# Side-chain swaps in a nanobody against phosphoribosyl-AMP cyclohydrolase

The target was phosphoribosyl-AMP cyclohydrolase.

Target sequence: MNKLSDYITFNSDGLVPVIAQEYKSNIVLMLAYASKEALDYTVETGKATYFSRSRNKIWCKGEESGNYQQIVDIRIDCDNDTVLYIVKLMGLKAACHTGHKSCFYTSYKENSLIENDKKLYFSPEDVYKK

Starting nanobody sequence: EVQLLESGGGEVQPGGSLRLSCAASGFEVLYNVMSWYRQAPGKQREWVSTILVLGNTRYAESVKGRFTISRDNAKNTLYLQMSSLRAEDTAVYYCAKLEYKFRLPGRIVGSWGQGTLVTVKP

Predicted starting complex, target first:
Amino acid sequence: MNKLSDYITFNSDGLVPVIAQEYKSNIVLMLAYASKEALDYTVETGKATYFSRSRNKIWCKGEESGNYQQIVDIRIDCDNDTVLYIVKLMGLKAACHTGHKSCFYTSYKENSLIENDKKLYFSPEDVYKK
Amino acid sequence: EVQLLESGGGEVQPGGSLRLSCAASGFEVLYNVMSWYRQAPGKQREWVSTILVLGNTRYAESVKGRFTISRDNAKNTLYLQMSSLRAEDTAVYYCAKLEYKFRLPGRIVGSWGQGTLVTVKP
Repeated sequence: MNKLSDYITFNSDGLVPVIAQEYKSNIVLMLAYASKEALDYTVETGKATYFSRSRNKIWCKGEESGNYQQIVDIRIDCDNDTVLYIVKLMGLKAACHTGHKSCFYTSYKENSLIENDKKLYFSPEDVYKK
Repeated sequence: EVQLLESGGGEVQPGGSLRLSCAASGFEVLYNVMSWYRQAPGKQREWVSTILVLGNTRYAESVKGRFTISRDNAKNTLYLQMSSLRAEDTAVYYCAKLEYKFRLPGRIVGSWGQGTLVTVKP
């Protein structure tokens, strides 16, 4: 039986970009990277799993806290080098470490960067400080 | 509250068929890894089959080709279609919702049903 990762064209670092998109709302939440192991873990568990380039290891976002991204569907782009996770946000329902639902909360408009979503689902200081 | 209720067990002749059902509440079967286990008298509970969130299925070697795991999203129900039943398939069959822990190898059963007895006559 073929694994998802068997169909993927990974880059020279053994990674594939992964977009997470919220189920039903279609809000693009974040872009990260996945290794073969991260994709295999995602399929096995139904929980969105990525590869942390800074820590050089797989990362199941929110698994221990319950603030994970529950997989609804996985899609692959036309040349098999980008993966789309369609997810439900669990727990605090924020995908970004800043506390925003989406990491794409800033817009470029009229030569400036403008915050397009000011809602925080948690305070980063309450979660990550210390 | 997570609840799992198995049904469909009974007595059957060798070579016969049964379909087991597991009605779930408190969570969505579609978005969770679900399994069947069984326990024969005097033996340890053993894994039978698993269905992953994206529909991939896996089977113990002893049942491969004879059993089919499936689910019905509208009814929030897990199924095990059993065919070509043998005496060694006699057991109490359990539905299970699996959990994974980041730091622990493998998967653990987070919730069990009460079981349904399947008896294959000699």

All structures and outcomes described here were computed, and none was measured in an experiment.

## 1. R107P in CDR3

The first variant carried R107P, replacing a binder arginine that formed a salt bridge with target E44. The prediction was that, with this swap adopted, the target would be held more tightly, and the variant became the running best.

The proline made no lasting contact with the target, although binder F102 now rested against target C60. Proline restricts the backbone, so it may have favored a loop shape worth more than the lost salt bridge.

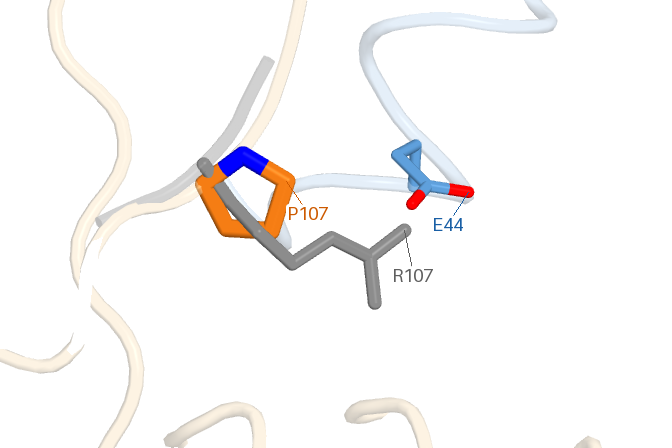
R107P near target E44, with the old side chain in gray, the new one in orange and target residues in blue. Here and below, any dashes link polar atoms that lie close in one sampled model; the description keeps to bonds found in a majority of the models.

## 2. Y100H in CDR3

Binder Y100 lay against target E44 and T45, hydrogen-bonded to the side chain and backbone of E44, and used its own backbone to bond to target K47. Grafting Y100H onto the running best greatly loosened its predicted grip, and the swap was dropped.

The variant could not be placed reliably on the target, so its contacts were unknown. Histidine was perhaps too short to reach where the tyrosine hydroxyl had bonded.

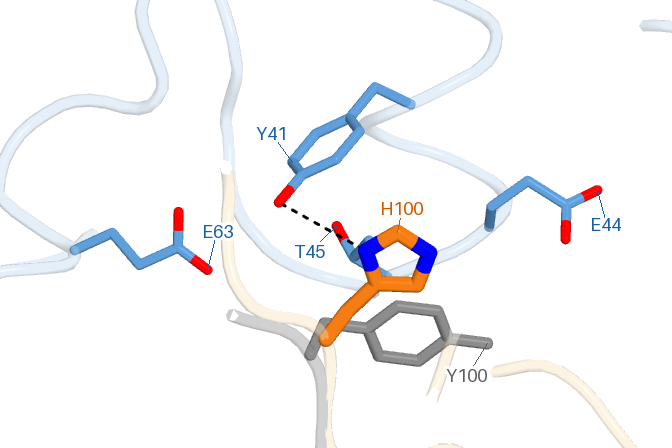
Y100H with target Y41, E44, T45 and E63.

## 3. L54I in CDR2

L54I altered a binder leucine that nestled against target I71, D73 and I74. The change seemed to hurt modelled binding, and leucine stayed.

Isoleucine kept I74 and reached target V43 but lost I71 and D73, while binder Y31 gained a backbone hydrogen bond to target Q70. Since the two side chains are similar in size and hydrophobicity, the cost probably came from branching closer to the backbone.

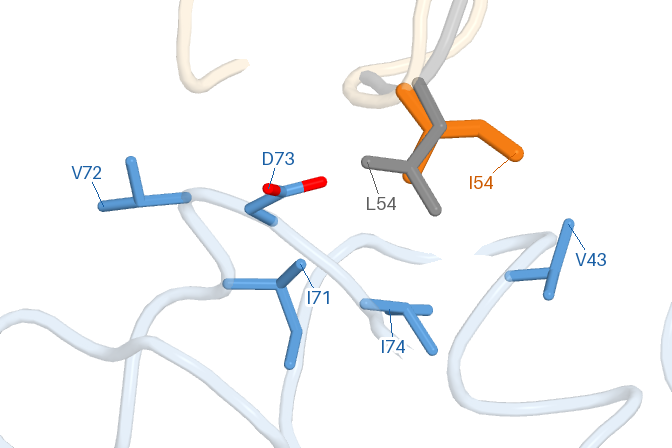
L54I with target V43, I71, V72, D73 and I74.

## 4. L52V in CDR2

Binder L52 leaned on target V43. In comparison to the running best, the binder carrying L52V showed a loss of predicted affinity and was set aside.

Valine only grazed target V43 and E44, and binder Y100 lost its hydrogen bond to the E44 backbone. The shorter side chain probably left a hydrophobic contact underfilled.

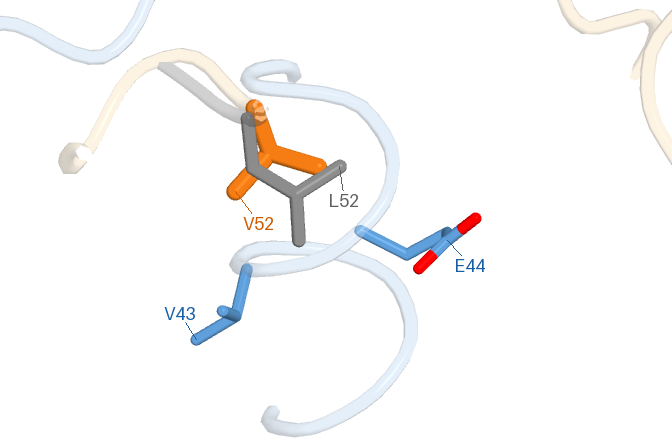
L52V beside target V43 and E44.

## 5. F102V in CDR3

F102V replaced a binder phenylalanine that rested against target C60 and E63 and made a backbone hydrogen bond to E63. With this swap adopted, the target was expected to be held more tightly, so it joined R107P in the running best.

Valine kept the bond to E63, added a backbone bond to target Y41, and fitted against target Y41, I58 and E63. Binder Y100 lost its bond to the target E44 backbone and its backbone bond to target K47. A smaller hydrophobic residue may have let the loop settle nearer Y41, outweighing those losses.

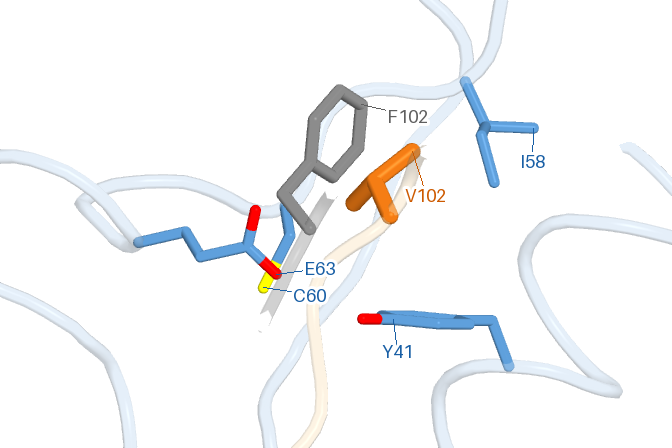
F102V among target Y41, I58, C60 and E63.

## 6. R58Y in CDR2

Binder R58 formed a salt bridge with target E44. Grafting R58Y onto the running best sharply loosened its computed grip, and arginine was retained.

No dependable binding arrangement emerged for this variant. Tyrosine has no positive charge to pair with glutamate, which made loss of the salt bridge a likely cause.

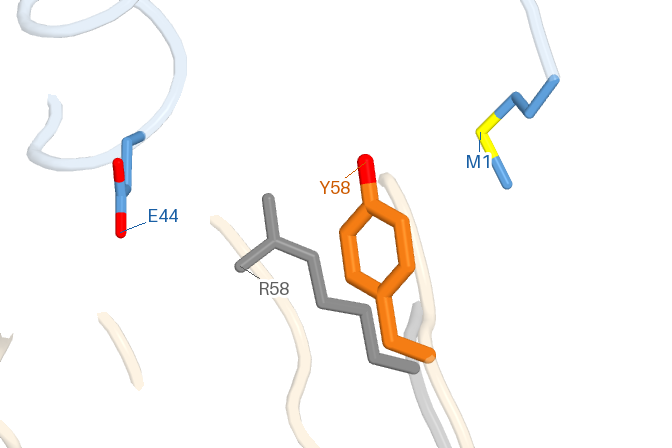
R58Y with target M1 and E44.

## 7. Y100V in CDR3

Y100V replaced the binder tyrosine, which at this stage hydrogen-bonded to target E44 and lay across E44 and T45. The change seemed to hurt predicted binding severely and was not kept.

The modelled complex was too uncertain for contacts to be read. Valine has neither a ring nor a hydroxyl, so it presumably could supply neither the broad contact nor the hydrogen bond.

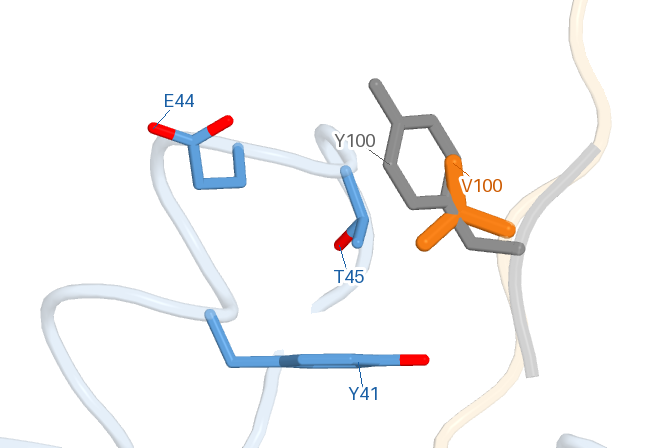
Y100V with target Y41, E44 and T45.

## 8. N56I in CDR2

Binder N56 only brushed target V43. In comparison to the running best, the binder carrying N56I showed a gain in predicted affinity, and the swap was carried forward with R107P and F102V.

Isoleucine also made only glancing contact with V43, so the contacts did not explain the gain. A nonpolar side chain may simply have been a better neighbor for the valine than a polar amide.

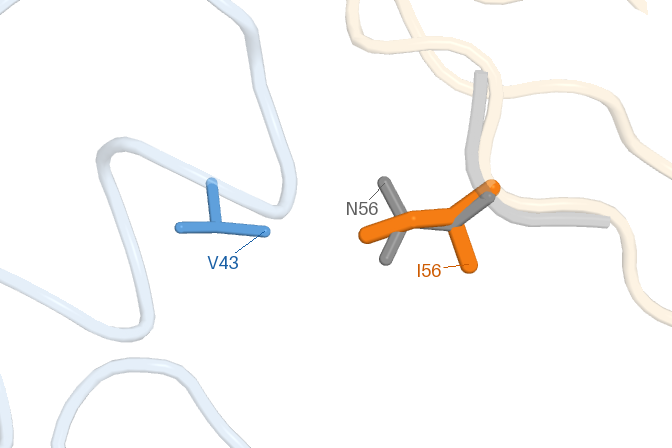
N56I beside target V43.

## 9. V102L in CDR3

V102L lengthened a binder residue that touched target Y41, I58, C60 and E63 and made backbone hydrogen bonds to Y41 and E63. Were this swap adopted, the target was predicted to be held about equally tightly, so valine remained.

Leucine preserved the backbone bonds and the fit against Y41 and I58, but no longer pressed on C60 or E63. This suggested that the retained interactions mattered more, and that either aliphatic residue could provide them.

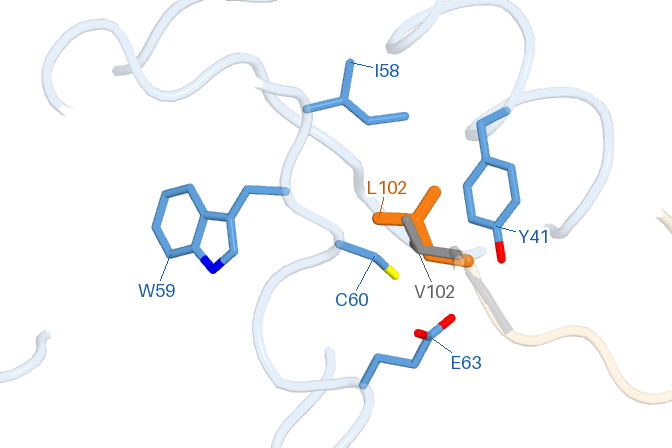
V102L among target Y41, I58, W59, C60 and E63.

## 10. Y100R in CDR3

Binder Y100 still covered target E44 and T45 and hydrogen-bonded to E44. Grafting Y100R onto the running best greatly weakened its modelled grip, and the swap was discarded.

Arginine lay against target Y41 and T45 and made a backbone bond to Y41, but formed no salt bridge with E44. Binder V102 also lost its close fit with target C60 and E63. A positive charge near a glutamate was apparently no substitute for the geometry of tyrosine.

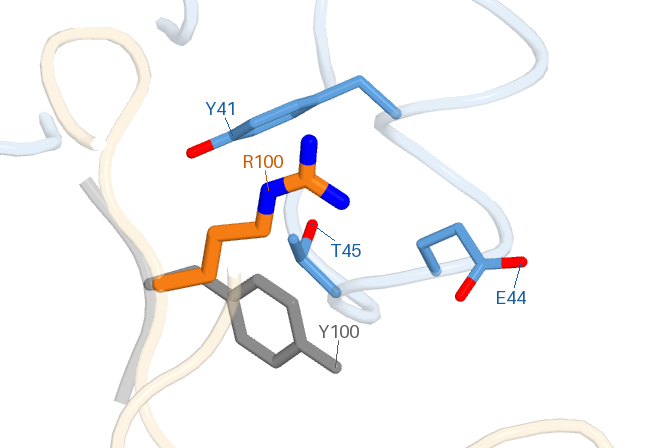
Y100R with target Y41, E44 and T45.

## 11. K101R in CDR3

K101R exchanged a binder lysine whose contact was a backbone hydrogen bond to target Y41. The change seemed to do essentially nothing to predicted binding, and lysine stayed.

Arginine kept that bond and reached target E63, but brought its charge close to the similarly charged target K47. The added contact and the repulsion may have cancelled, or both may have been minor.

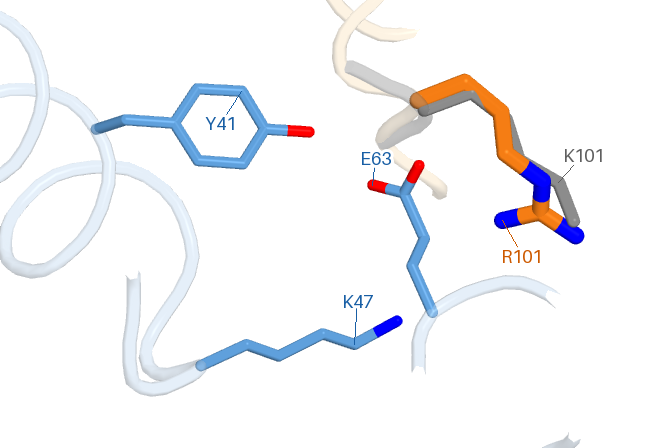
K101R with target Y41, K47 and E63.

## 12. R58S in CDR2

R58S replaced the binder arginine paired with target E44. In comparison to the running best, this variant showed a large loss of computed affinity and was not carried forward.

Serine had no stable contact with the target. Binder Y31 gained a backbone bond to target Q70, while binder V102 lost contact with target C60. A small polar residue thus fared poorly, as the bulky tyrosine had, pointing to the missing salt bridge as the shared cause.

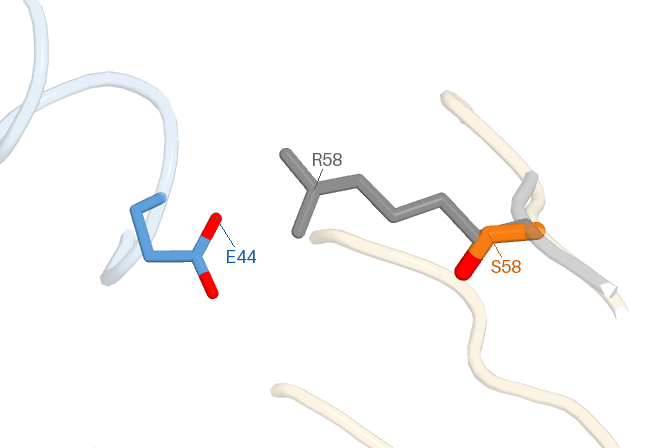
R58S near target E44.

## 13. V102E in CDR3

V102E replaced the binder valine that sat among target Y41, I58, C60 and E63, with backbone bonds to Y41 and E63. With this swap adopted, the target was expected to be held far more weakly, and valine was kept.

Glutamate retained the backbone bonds, but shifted onto target W59 and C60, bonded to the C60 backbone and approached the negative charge of E63. Binder K101 lost its bond to Y41, while binder L54 gained contact with target D73. Charge repulsion and the lost hydrophobic fit with Y41 and I58 probably outweighed the additions.

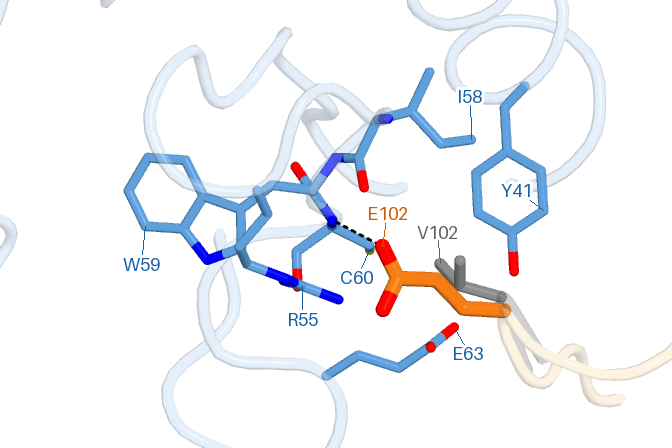
V102E among target Y41, R55, I58, W59, C60 and E63.

## 14. Y100H in CDR3

Y100H was tried again, now in a binder that included F102V and N56I, where the tyrosine bonded to target E44 and rested on E44 and T45. The change seemed to hurt predicted binding, though less severely than before, and was again dropped.

Histidine touched only T45. The loss of the E44 interactions plausibly explained the cost, whose size appeared to depend on the surrounding binder sequence.

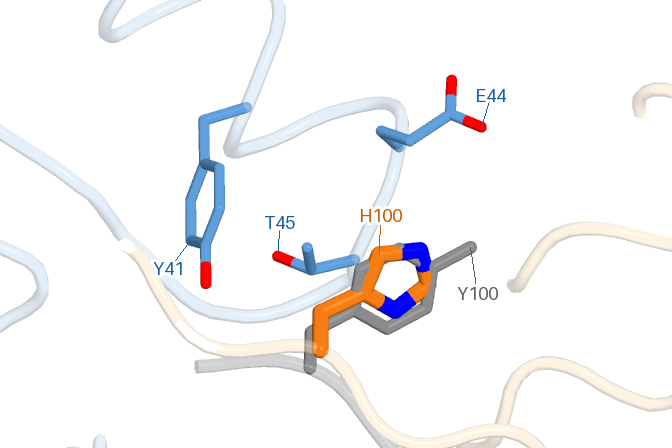
Y100H with target Y41, E44 and T45.

## 15. R58I in CDR2

Binder R58 remained salt-bridged to target E44. Grafting R58I onto the running best loosened its predicted grip by a wide margin, so arginine stayed.

Isoleucine found no persistent partner on the target, and binder V102 lost contact with target C60. Aromatic, polar and aliphatic replacements had now all been costly, consistent with a need for the charge and reach of arginine.

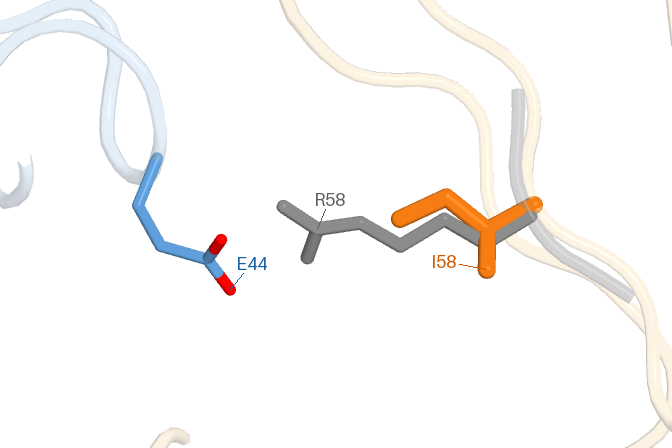
R58I near target E44.

## 16. K101N in CDR3

Binder K101 bonded to target Y41 through its backbone. In comparison to the running best, the binder carrying K101N showed no appreciable change in predicted affinity, and the swap was not taken up.

Asparagine preserved that bond. Binder Y31 gained a backbone bond to target Q70, and binder V102 no longer pressed against target C60 and E63. As with K101R, the tolerance probably reflected an interaction that depended little on the side chain.

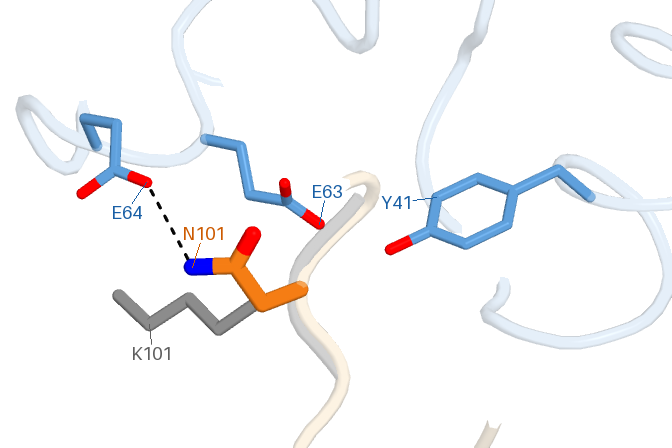
K101N with target Y41, E63 and E64.

## 17. Y100W in CDR3

Y100W enlarged the binder ring that lay on target E44 and T45 and hydrogen-bonded to E44. Were this swap adopted, the target was predicted to be held far more weakly, and tyrosine was retained.

Tryptophan contacted target Y41, E44 and T45 but made no hydrogen bond to E44. Binder L52 gained contact with E44, whereas binder K101 lost its bond to Y41 and binder V102 lost touch with target C60. Aromatic contact alone appeared insufficient, and the larger ring may have displaced the adjoining loop.

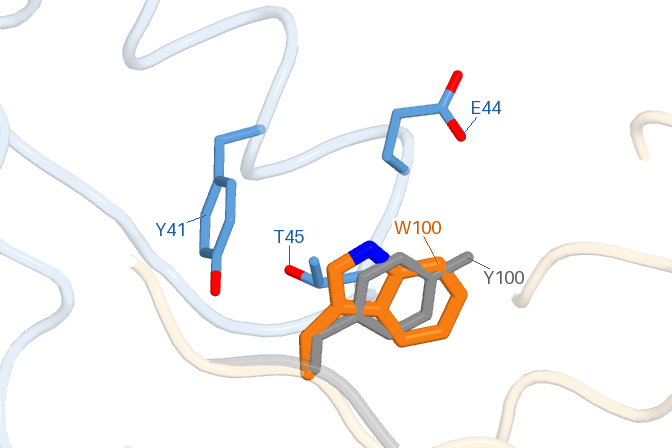
Y100W with target Y41, E44 and T45.

## The final design and what the predictions favor

The best design overall combined N56I, F102V and R107P. It was predicted to bind far better than the start, and its interface was modelled with confidence.

Final nanobody sequence: EVQLLESGGGEVQPGGSLRLSCAASGFEVLYNVMSWYRQAPGKQREWVSTILVLGITRYAESVKGRFTISRDNAKNTLYLQMSSLRAEDTAVYYCAKLEYKVRLPGPIVGSWGQGTLVTVKP

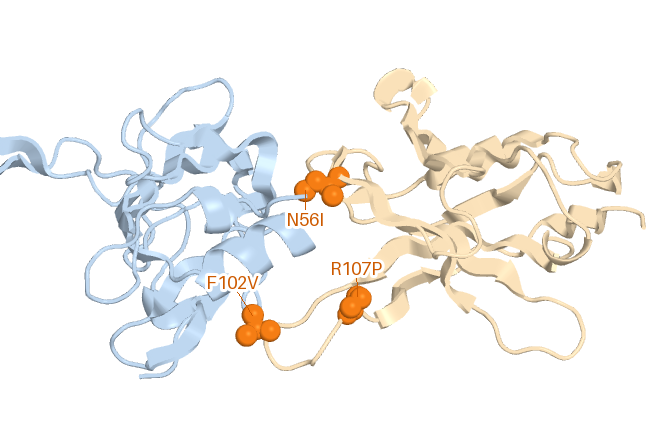
The final complex, with the target in pale blue, the binder in pale orange and the side chains changed by N56I, F102V and R107P as orange spheres.

The predictions favored a binder that engaged target E44 through a salt bridge from R58 and a hydrogen bond from Y100, which also covered target T45. Every replacement tried at these two binder positions was unfavorable. Not every salt bridge to E44 was needed, however, since proline was preferred to arginine at binder position 107.

At binder position 102, the predictions favored valine or leucine against target Y41 and I58, with backbone bonds to target Y41 and E63. Neighboring position 101 accepted lysine, arginine or asparagine. In CDR2, leucine was preferred at 52 and 54, near target V43 and target I71 and I74 respectively, and isoleucine was preferred to asparagine at 56. The final interface also included binder E28 paired with target K88, binder Y31 against target Q70, V72 and K88, binder V33 on target T45 and binder V53 on target G46, although these positions were never varied.

On these predictions, the binder changes to avoid were removing the charge at 58, replacing the tyrosine at 100 even with another aromatic residue, placing an acid or a bulky ring at 102, and exchanging the leucines at 52 and 54 for the β-branched residues tried there.